# Shaping a minibinder against chorismate mutase

An arginine, with its long hydrocarbon stem and positively charged tip, stood out among the helices that formed the binding site on chorismate mutase from Micrococcaceae. The candidate partner was a helical minibinder of 93 residues. Every structure and effect described here came from a prediction, not a measurement.

Target sequence: MTSLDIESIRAEIDELDREIVELVSRRQHWVEEAGKLKADRAAVQAPDRVEKVIAKVRSIAEESGAAPDVVERMYRAMIAAFIDLELSVHRQHKS

Starting binder sequence: SEEERERKKKEVREKIEKIIKKMEKVIRELEEEAKGASPSDQTAVASYAEWVKRLIRDFLEADDLEDLEELEKVMKNFLAFLKRQLAKLRAKN

Structure prediction before any mutation:
């Protein structure tokens, strides 16, 4: 039935990208809720916590058949981006 | 007093500058050790270096005493973290 042509492969990836962005949006919501709390500023700058998250997602990648090095790079970038977003919101309230 | 506040800001800035020099030194050591390390360790060390750059940027933009005091605390904590990561990496190599 399904042949592996480039258009079919691209369609599968496009659907997965939609699902990934939806999950990122849900994660962002909870990061923003955490950012409204006083203790959250300490957690944003708590590097040991970041390392714990990275260890956890690498383990999940191994169990799921994903490349742990790829997942780690993605998560480190995502965590940094969310911290930058949180700081950007904070600066707007100062202005 | 305003004079005491400005004196304290200068004192904290001097402490922060010393911490920055120490962090930069530890980062250079981490980068050297990472050359023979796993891709995961290399990725981690690159992330630590980016965090030091962010902390330096925050320092250059800070002018409030309370912000500077918080930054000193954060930087001391991060320096200790970097030293622990360096020890771990050396134990692997």
């Amino acid at each position: 039935m399904t042949s592996l042509d480039i258009e079919s492969i691209r369609a599968e990836i496009d659907e997965l990208d939609r699902e990934i962005v939806e999950l990122v949006s849900r994660r962002q919501h909870w990061v923003e809720e955490a950012g409204k709390l006083k203790a959250d500023r300490a957690a944003v700058q708590a590097p040991d916590r970041v390392e714990k998250v990275i260890a956890k997602v690498r383990s999940i990648a191994e169990e799921s058949g994903a490349a742990p090095d790829v997942v780690e790079r993605m998560y480190r970038a995502m965590i940094a981006a969310f911290i930058d977003l949180e700081l950007s919101v904070h600066r707007q309230h100062k202005s | 007093s305003e004079e005491e506040r400005e004196r304290k800001k200068k004192e904290v800035r001097e402490k922060i500058e010393k911490i920055i020099k120490k962090m930069e030194k530890v980062i250079r050591e981490l980068e050297e050790e990472a050359k023979g390390a796993s891709p995961s360790d290399q990725t981690a060390v690159a992330s630590y270096a980016e965090w030091v750059k962010r902390l330096i940027r925050d320092f250059l933009e800070a002018d409030d005493l309370e912000d500077l005091e918080e930054l000193e605390k954060v930087m001391k904590n991060f320096l200790a973290f970097l030293k622990r990561q360096l020890a771990k990496l050396r134990a692997k190599n």

Each mutant was made from the current lead, the best design up to that point, and compared with it. Mutated positions always belong to the binder, and the residues they contacted belong to the target.

## The contact face of helices 2 and 3

The first mutant combined S to M at position 40, Y to R at 48, E to V at 70 and F to Y at 81. S40 had hydrogen-bonded to target E72 and Y48 to target E51, while E70 lay against R41 and F81 against P47, D48 and E51. These mutations were expected to hurt badly. No reliable complex emerged, so none could be singled out.

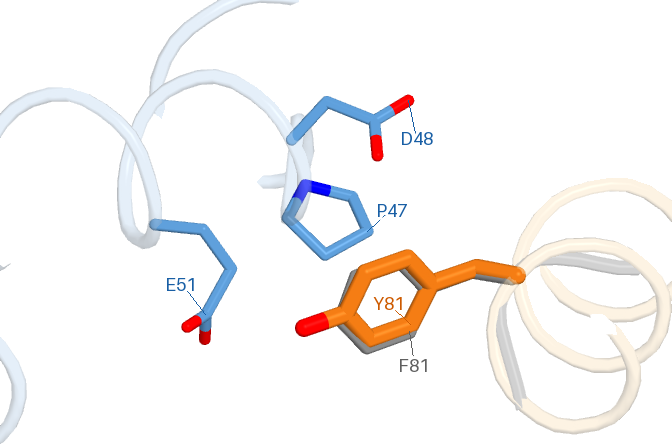
F to Y at position 81, overlaid on the earlier pose near target P47, D48 and E51, with the old side chain gray, the new one orange and target residues blue. These views use one predicted model apiece and draw its polar contacts as dashes; only those that persist from model to model count as bonds in the text.

Next came A to Q at position 44, which had grazed target E72 and R76, and E to Y at position 70, beside R41. This pair was also expected to hurt severely. The binder could not be placed with confidence; crowding by the larger side chains was one possible cause.

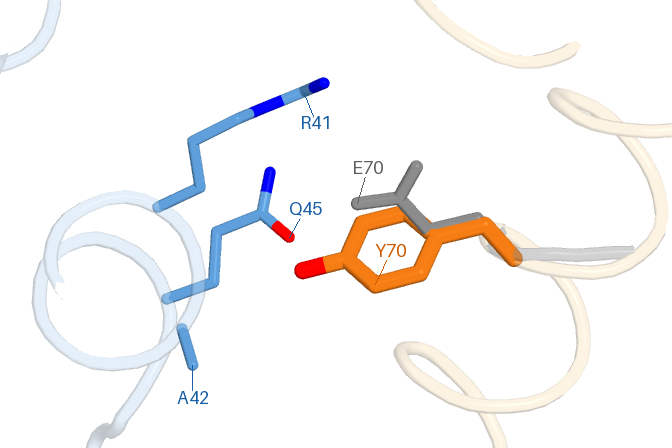
E to Y at position 70, overlaid on the earlier pose near target R41, A42 and Q45.

S to A at position 47 was paired with V to A at position 74. The old residues had only brushed target R76 and Q45, respectively. The pair was expected to help and became the current lead. A74 settled against R41 and A42, and binder W51 gained contact with Q45, P47 and V50, although binder R54 lost its salt bridge to target D84. Smaller side chains may have let the helices approach more closely.

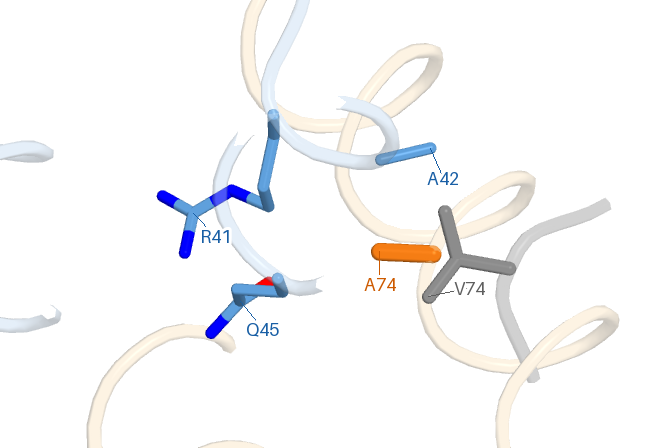
V to A at position 74, with target R41, A42 and Q45.

The following mutant carried A to V at position 47, just within reach of target R76, and L to R at position 71, which had rested on R41. It was expected to hurt greatly and was dropped. V47 pressed against R76, R71 brought a positive charge close to R41, and binder T43 lost contact with R73. Repulsion, added bulk or both could have been responsible.

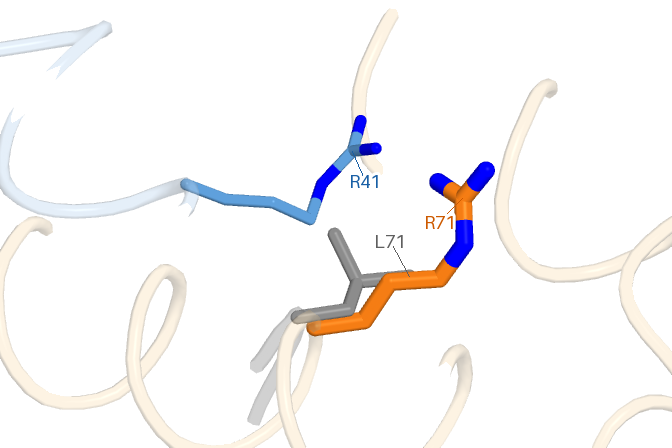
L to R at position 71, with target R41.

## The middle and ends of the interface

W to L at position 51 came with R to Y at position 54. The tryptophan had spanned target Q45, P47, V50 and I83, while the arginine lightly touched A80 and D84. The prediction was that this would hurt, so the lead stayed. L51 retained only I83, and Y54 lay against D84 with no charge to complement it. Salt bridges gained elsewhere, to target R91, apparently did not compensate.

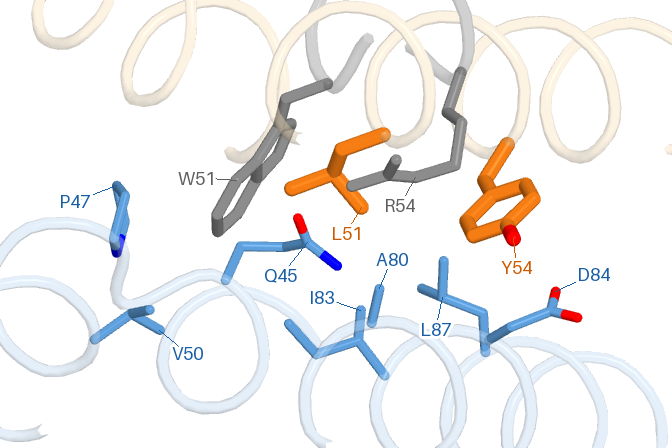
W to L at position 51 and R to Y at 54, with target Q45, P47, V50, A80, I83, D84 and L87.

P to E at position 39 was tested with E to D at position 70. The proline had skimmed target D69; the glutamate had touched D40, hydrogen-bonded to the R41 backbone and paired with K94. Expected to help, this mutant took over as the current lead. E39 formed a salt bridge with R73, D70 kept the backbone bond and nestled against R41, and binder R54 regained D84. These gains seemingly outweighed the lost K94 pairing and the like charges near target D69 and D40.

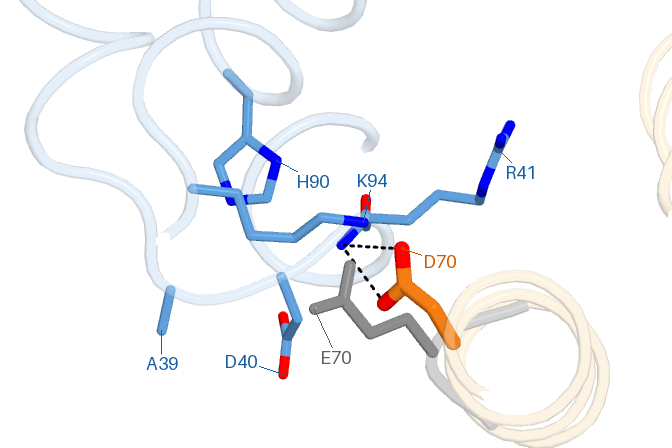
E to D at position 70, with target A39, D40, R41, H90 and K94.

Another mutant joined L to Y at position 55, D to F at 70, N to Q at 77 and F to M at 78. L55 and N77 had made marginal contacts, D70 had bonded to the target's R41 backbone, and F78 had covered Q45 and P47. The set was expected to hurt and was not kept. F70 touched R41 and A42 but could not accept the hydrogen bond, and binder D58, L71 and A74 all lost interactions with R41. Loosening around that arginine was a plausible cause.

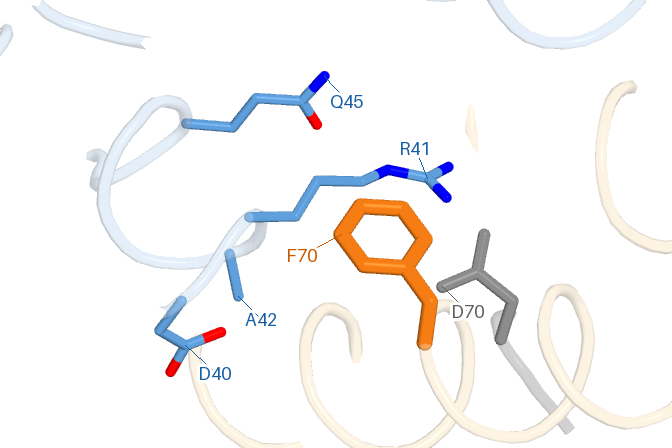
D to F at position 70, with target D40, R41, A42 and Q45.

E to K at position 39 accompanied N to S at 77, F to S at 78 and R to N at 84. E39 had paired with target R73 and R84 with target D48, while F78 lay on Q45 and P47 and N77 sat at the fringe. Together they were expected to hurt substantially. K39 faced R73 with a like charge, S78 no longer reached P47, and N84 found no steady partner. Any of these could have contributed.

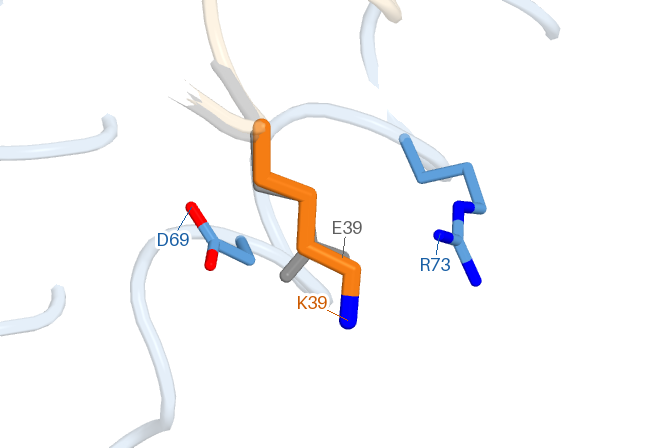
E to K at position 39, with target D69 and R73.

Then came W to M at position 51, L to E at 55, E to K at 61 and N to E at 77. W51 had hydrogen-bonded to target Q45 and also touched A80 and I83; the others had made little or no contact. This combination was expected to help, and it became the current lead. M51 stayed against Q45 and E55 hydrogen-bonded to it, while K61 and E77 added no firm contact. Dividing the work between a flexible nonpolar residue and a polar one may have suited the glutamine.

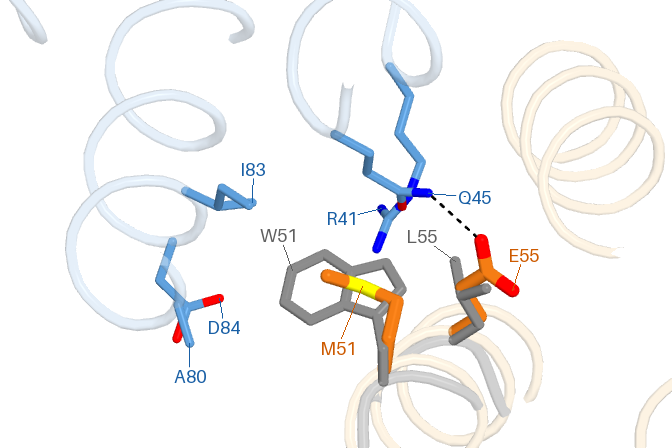
W to M at position 51 and L to E at 55, with target R41, Q45, A80, I83 and D84.

## Helix 3 beside target R41 and P47

A to V at position 47, near target R76, was now paired with F to N at position 78, which had rested on P47. The mutant was expected to hurt badly. V47 met R76 and N78 still touched P47, but the binder shifted, and its S40 traded E72 for D69. A polar amide was probably a poor partner for the proline ring, though the valine may also have displaced the helix.

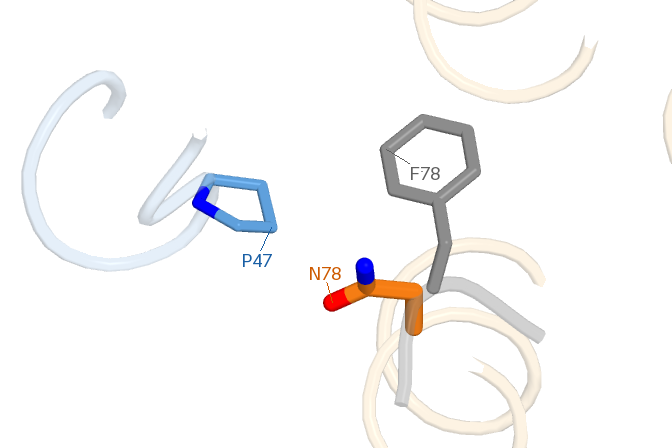
F to N at position 78, with target P47.

E to D at position 66, which had just reached target K94, came with A to V at position 74, against R41 and A42. Although conservative, these mutations were expected to hurt greatly. D66 lost its faint contact. V74 touched the same residues as alanine, but binder D70 lost its bond to the R41 backbone, suggesting that the branched side chain held the helix away.

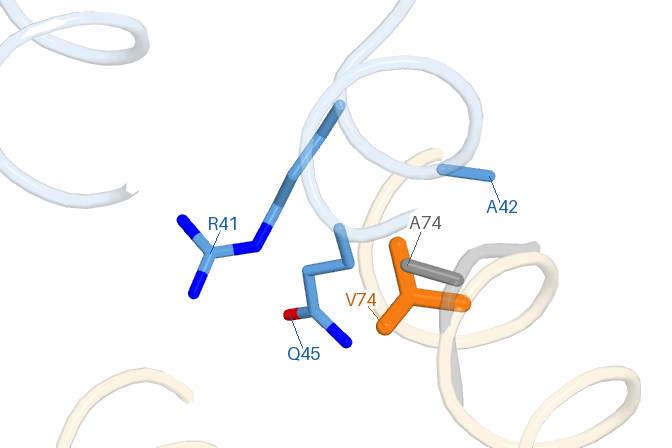
A to V at position 74, with target R41, A42 and Q45.

The next mutant had M to D at position 51, E to L at 55, A to P at 74 and F to L at 78. M51 and E55 had engaged target Q45, A74 had met R41 and A42, and F78 had met P47. The set was expected to hurt severely. L55 found V44, but the other new residues made only glancing contacts, and binder D70 came away from R41. Proline may also have distorted helix 3.

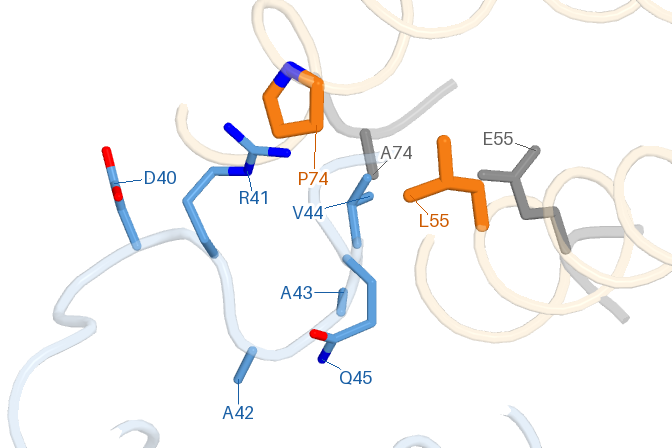
A to P at position 74 and E to L at 55, with target D40, R41, A42, A43, V44 and Q45.

## Helix 2 and the target's polar side chains

E to M at position 39 and E to A at position 55 replaced the partners of target R73 and Q45. This was expected to hurt, and the lead was unchanged. M39 touched only D69, A55 had no steady contact, and binder M51 slipped off Q45. Relieving the like charge near D69 apparently did not repay the lost polar bonds.

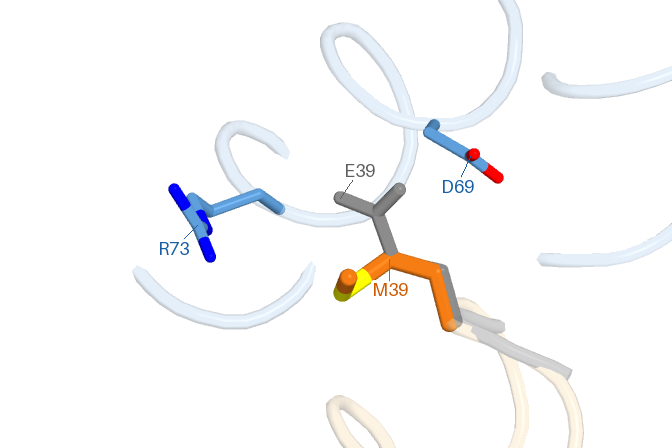
E to M at position 39, with target D69 and R73.

S to A at position 40, A to G at 47, R to E at 54 and E to Q at 77 were made together. S40 had bonded to target E72 and R54 had paired with D84, while A47 and E77 brushed R76 and A42. The mutant was expected to hurt heavily, and no dependable pose was found. Losing the hydroxyl, reversing the charge near D84 and putting glycine in a helix were all possible causes.

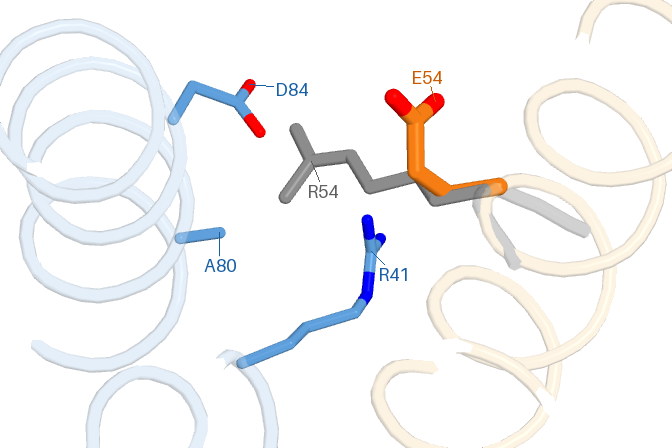
R to E at position 54, overlaid on the earlier pose near target R41, A80 and D84.

T to F at position 43, beside target R73, was combined with A to E at position 74, beside R41 and A42. These were expected to hurt markedly. F43 reached D69 and R73, and E74 gained a salt bridge to R41 and a hydrogen bond to Q45. However, binder E39 lost R73 and M51 lost Q45, so the larger residues seemed to win contacts at their neighbors' expense.

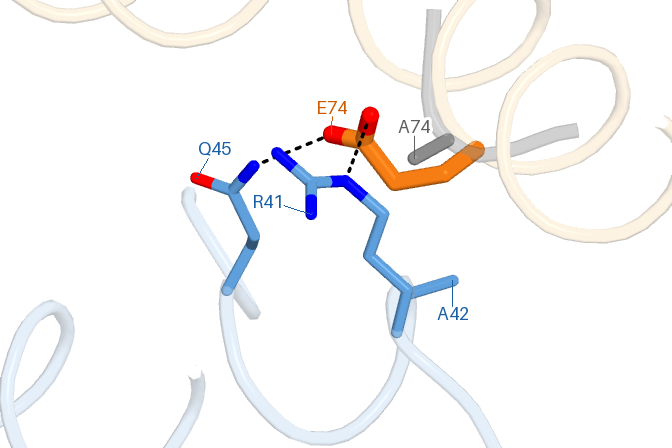
A to E at position 74, with target R41, A42 and Q45.

Another pair was S to A at position 40, the hydrogen-bond partner of target E72, and A to K at position 47, near R76. It was expected to hurt badly and gave no trustworthy complex. Alanine could not supply the bond, and lysine would have brought bulk and positive charge toward an arginine.

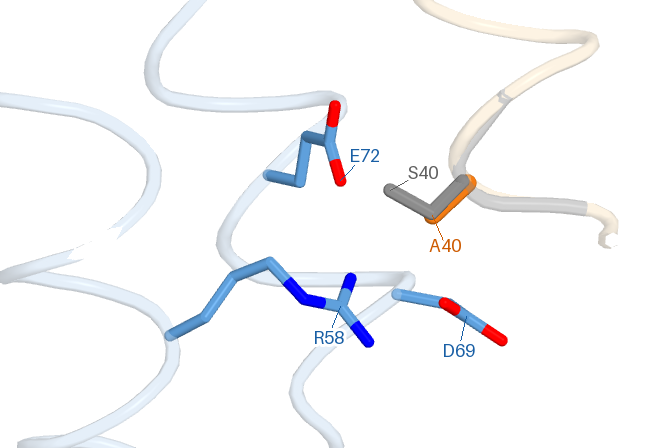
S to A at position 40, overlaid on the earlier pose near target R58, D69 and E72.

S to E at position 40 came with D to V at position 58. The serine had bonded to target E72, and the aspartate had formed a salt bridge with R41. This mutant was expected to hurt greatly. E40 paired with target R58 but lay close to the negative E72, while V58 left R41 for L87. Binder T43 also lost R73, and D70 lost its backbone bond, suggesting that both ends of the interface were disturbed.

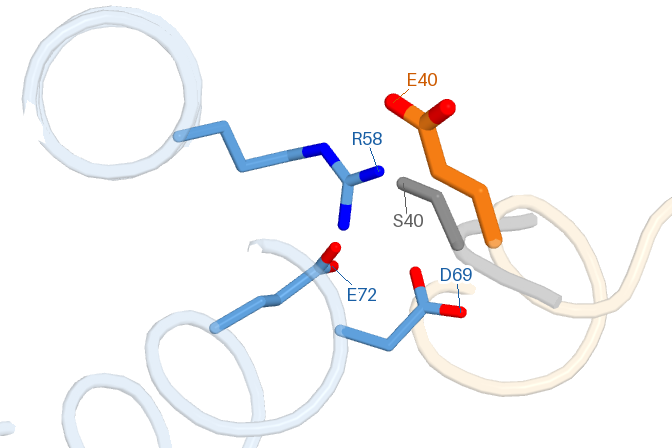
S to E at position 40, with target R58, D69 and E72.

E to T at position 39, which had paired with target R73, was tested with M to F at position 51, against Q45. The prediction was that these would hurt, and they were set aside. F51 still met Q45, but T39 touched only D69, making the missing salt bridge the more visible explanation.

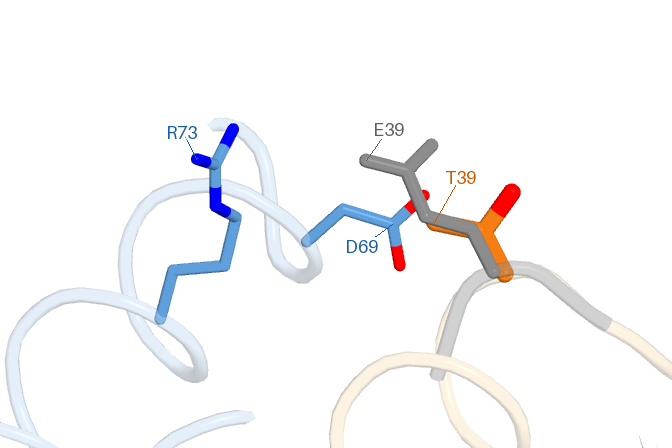
E to T at position 39, with target D69 and R73.

M to Q at position 51 and E to L at position 55 changed the residues that had rested on and hydrogen-bonded to target Q45. They were expected to hurt severely. Both replacements merely grazed Q45, which suggested that it mattered which position was nonpolar and which polar.

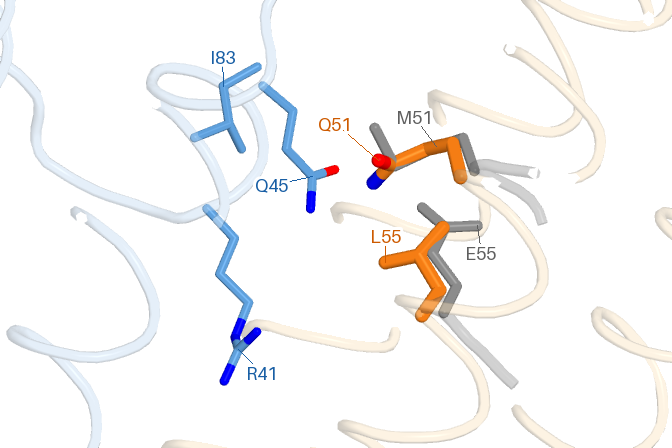
E to L at position 55 and M to Q at 51, with target R41, Q45 and I83.

## What the target wanted from a binder

The best design was the lead carrying E39, A47, M51, E55, K61, D70, A74 and E77. It was predicted to bind far better than the starting design, with a confidently modelled interface.

Final binder sequence: SEEERERKKKEVREKIEKIIKKMEKVIRELEEEAKGASESDQTAVAAYAEMVKREIRDFLKADDLEDLEDLEKAMKEFLAFLKRQLAKLRAKN

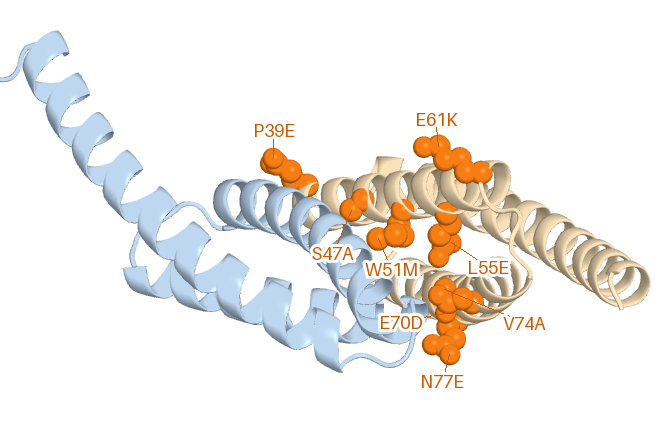
The final complex, with the target pale blue, the binder pale orange and side chains that differ from the start as orange spheres.

Because mutations always came in groups, preferences at single positions remained inferences. The predictions favored surrounding target R41 with binder D58 for its charge, D70 for its backbone, and L71 and a small A74 for close packing. Nearby, they favored a flexible M51 and a hydrogen-bonding E55 at target Q45, and aromatic F78 and F81 over P47.

Toward the start of helix 2, the predictions favored an acidic E39 and a compact T43 at target R73, the S40 hydroxyl at E72, and alanine at position 47. The best design also kept binder Y48 bonded to target E51, and salt bridges from binder R54, K73 and R84 to target D84, D40 and D48, respectively.

The predictions weighed against replacing binder S40 or F78, enlarging positions 47 or 74, and placing positive charge beside the target's arginines. New contacts were a poor guide when they came at the cost of established ones.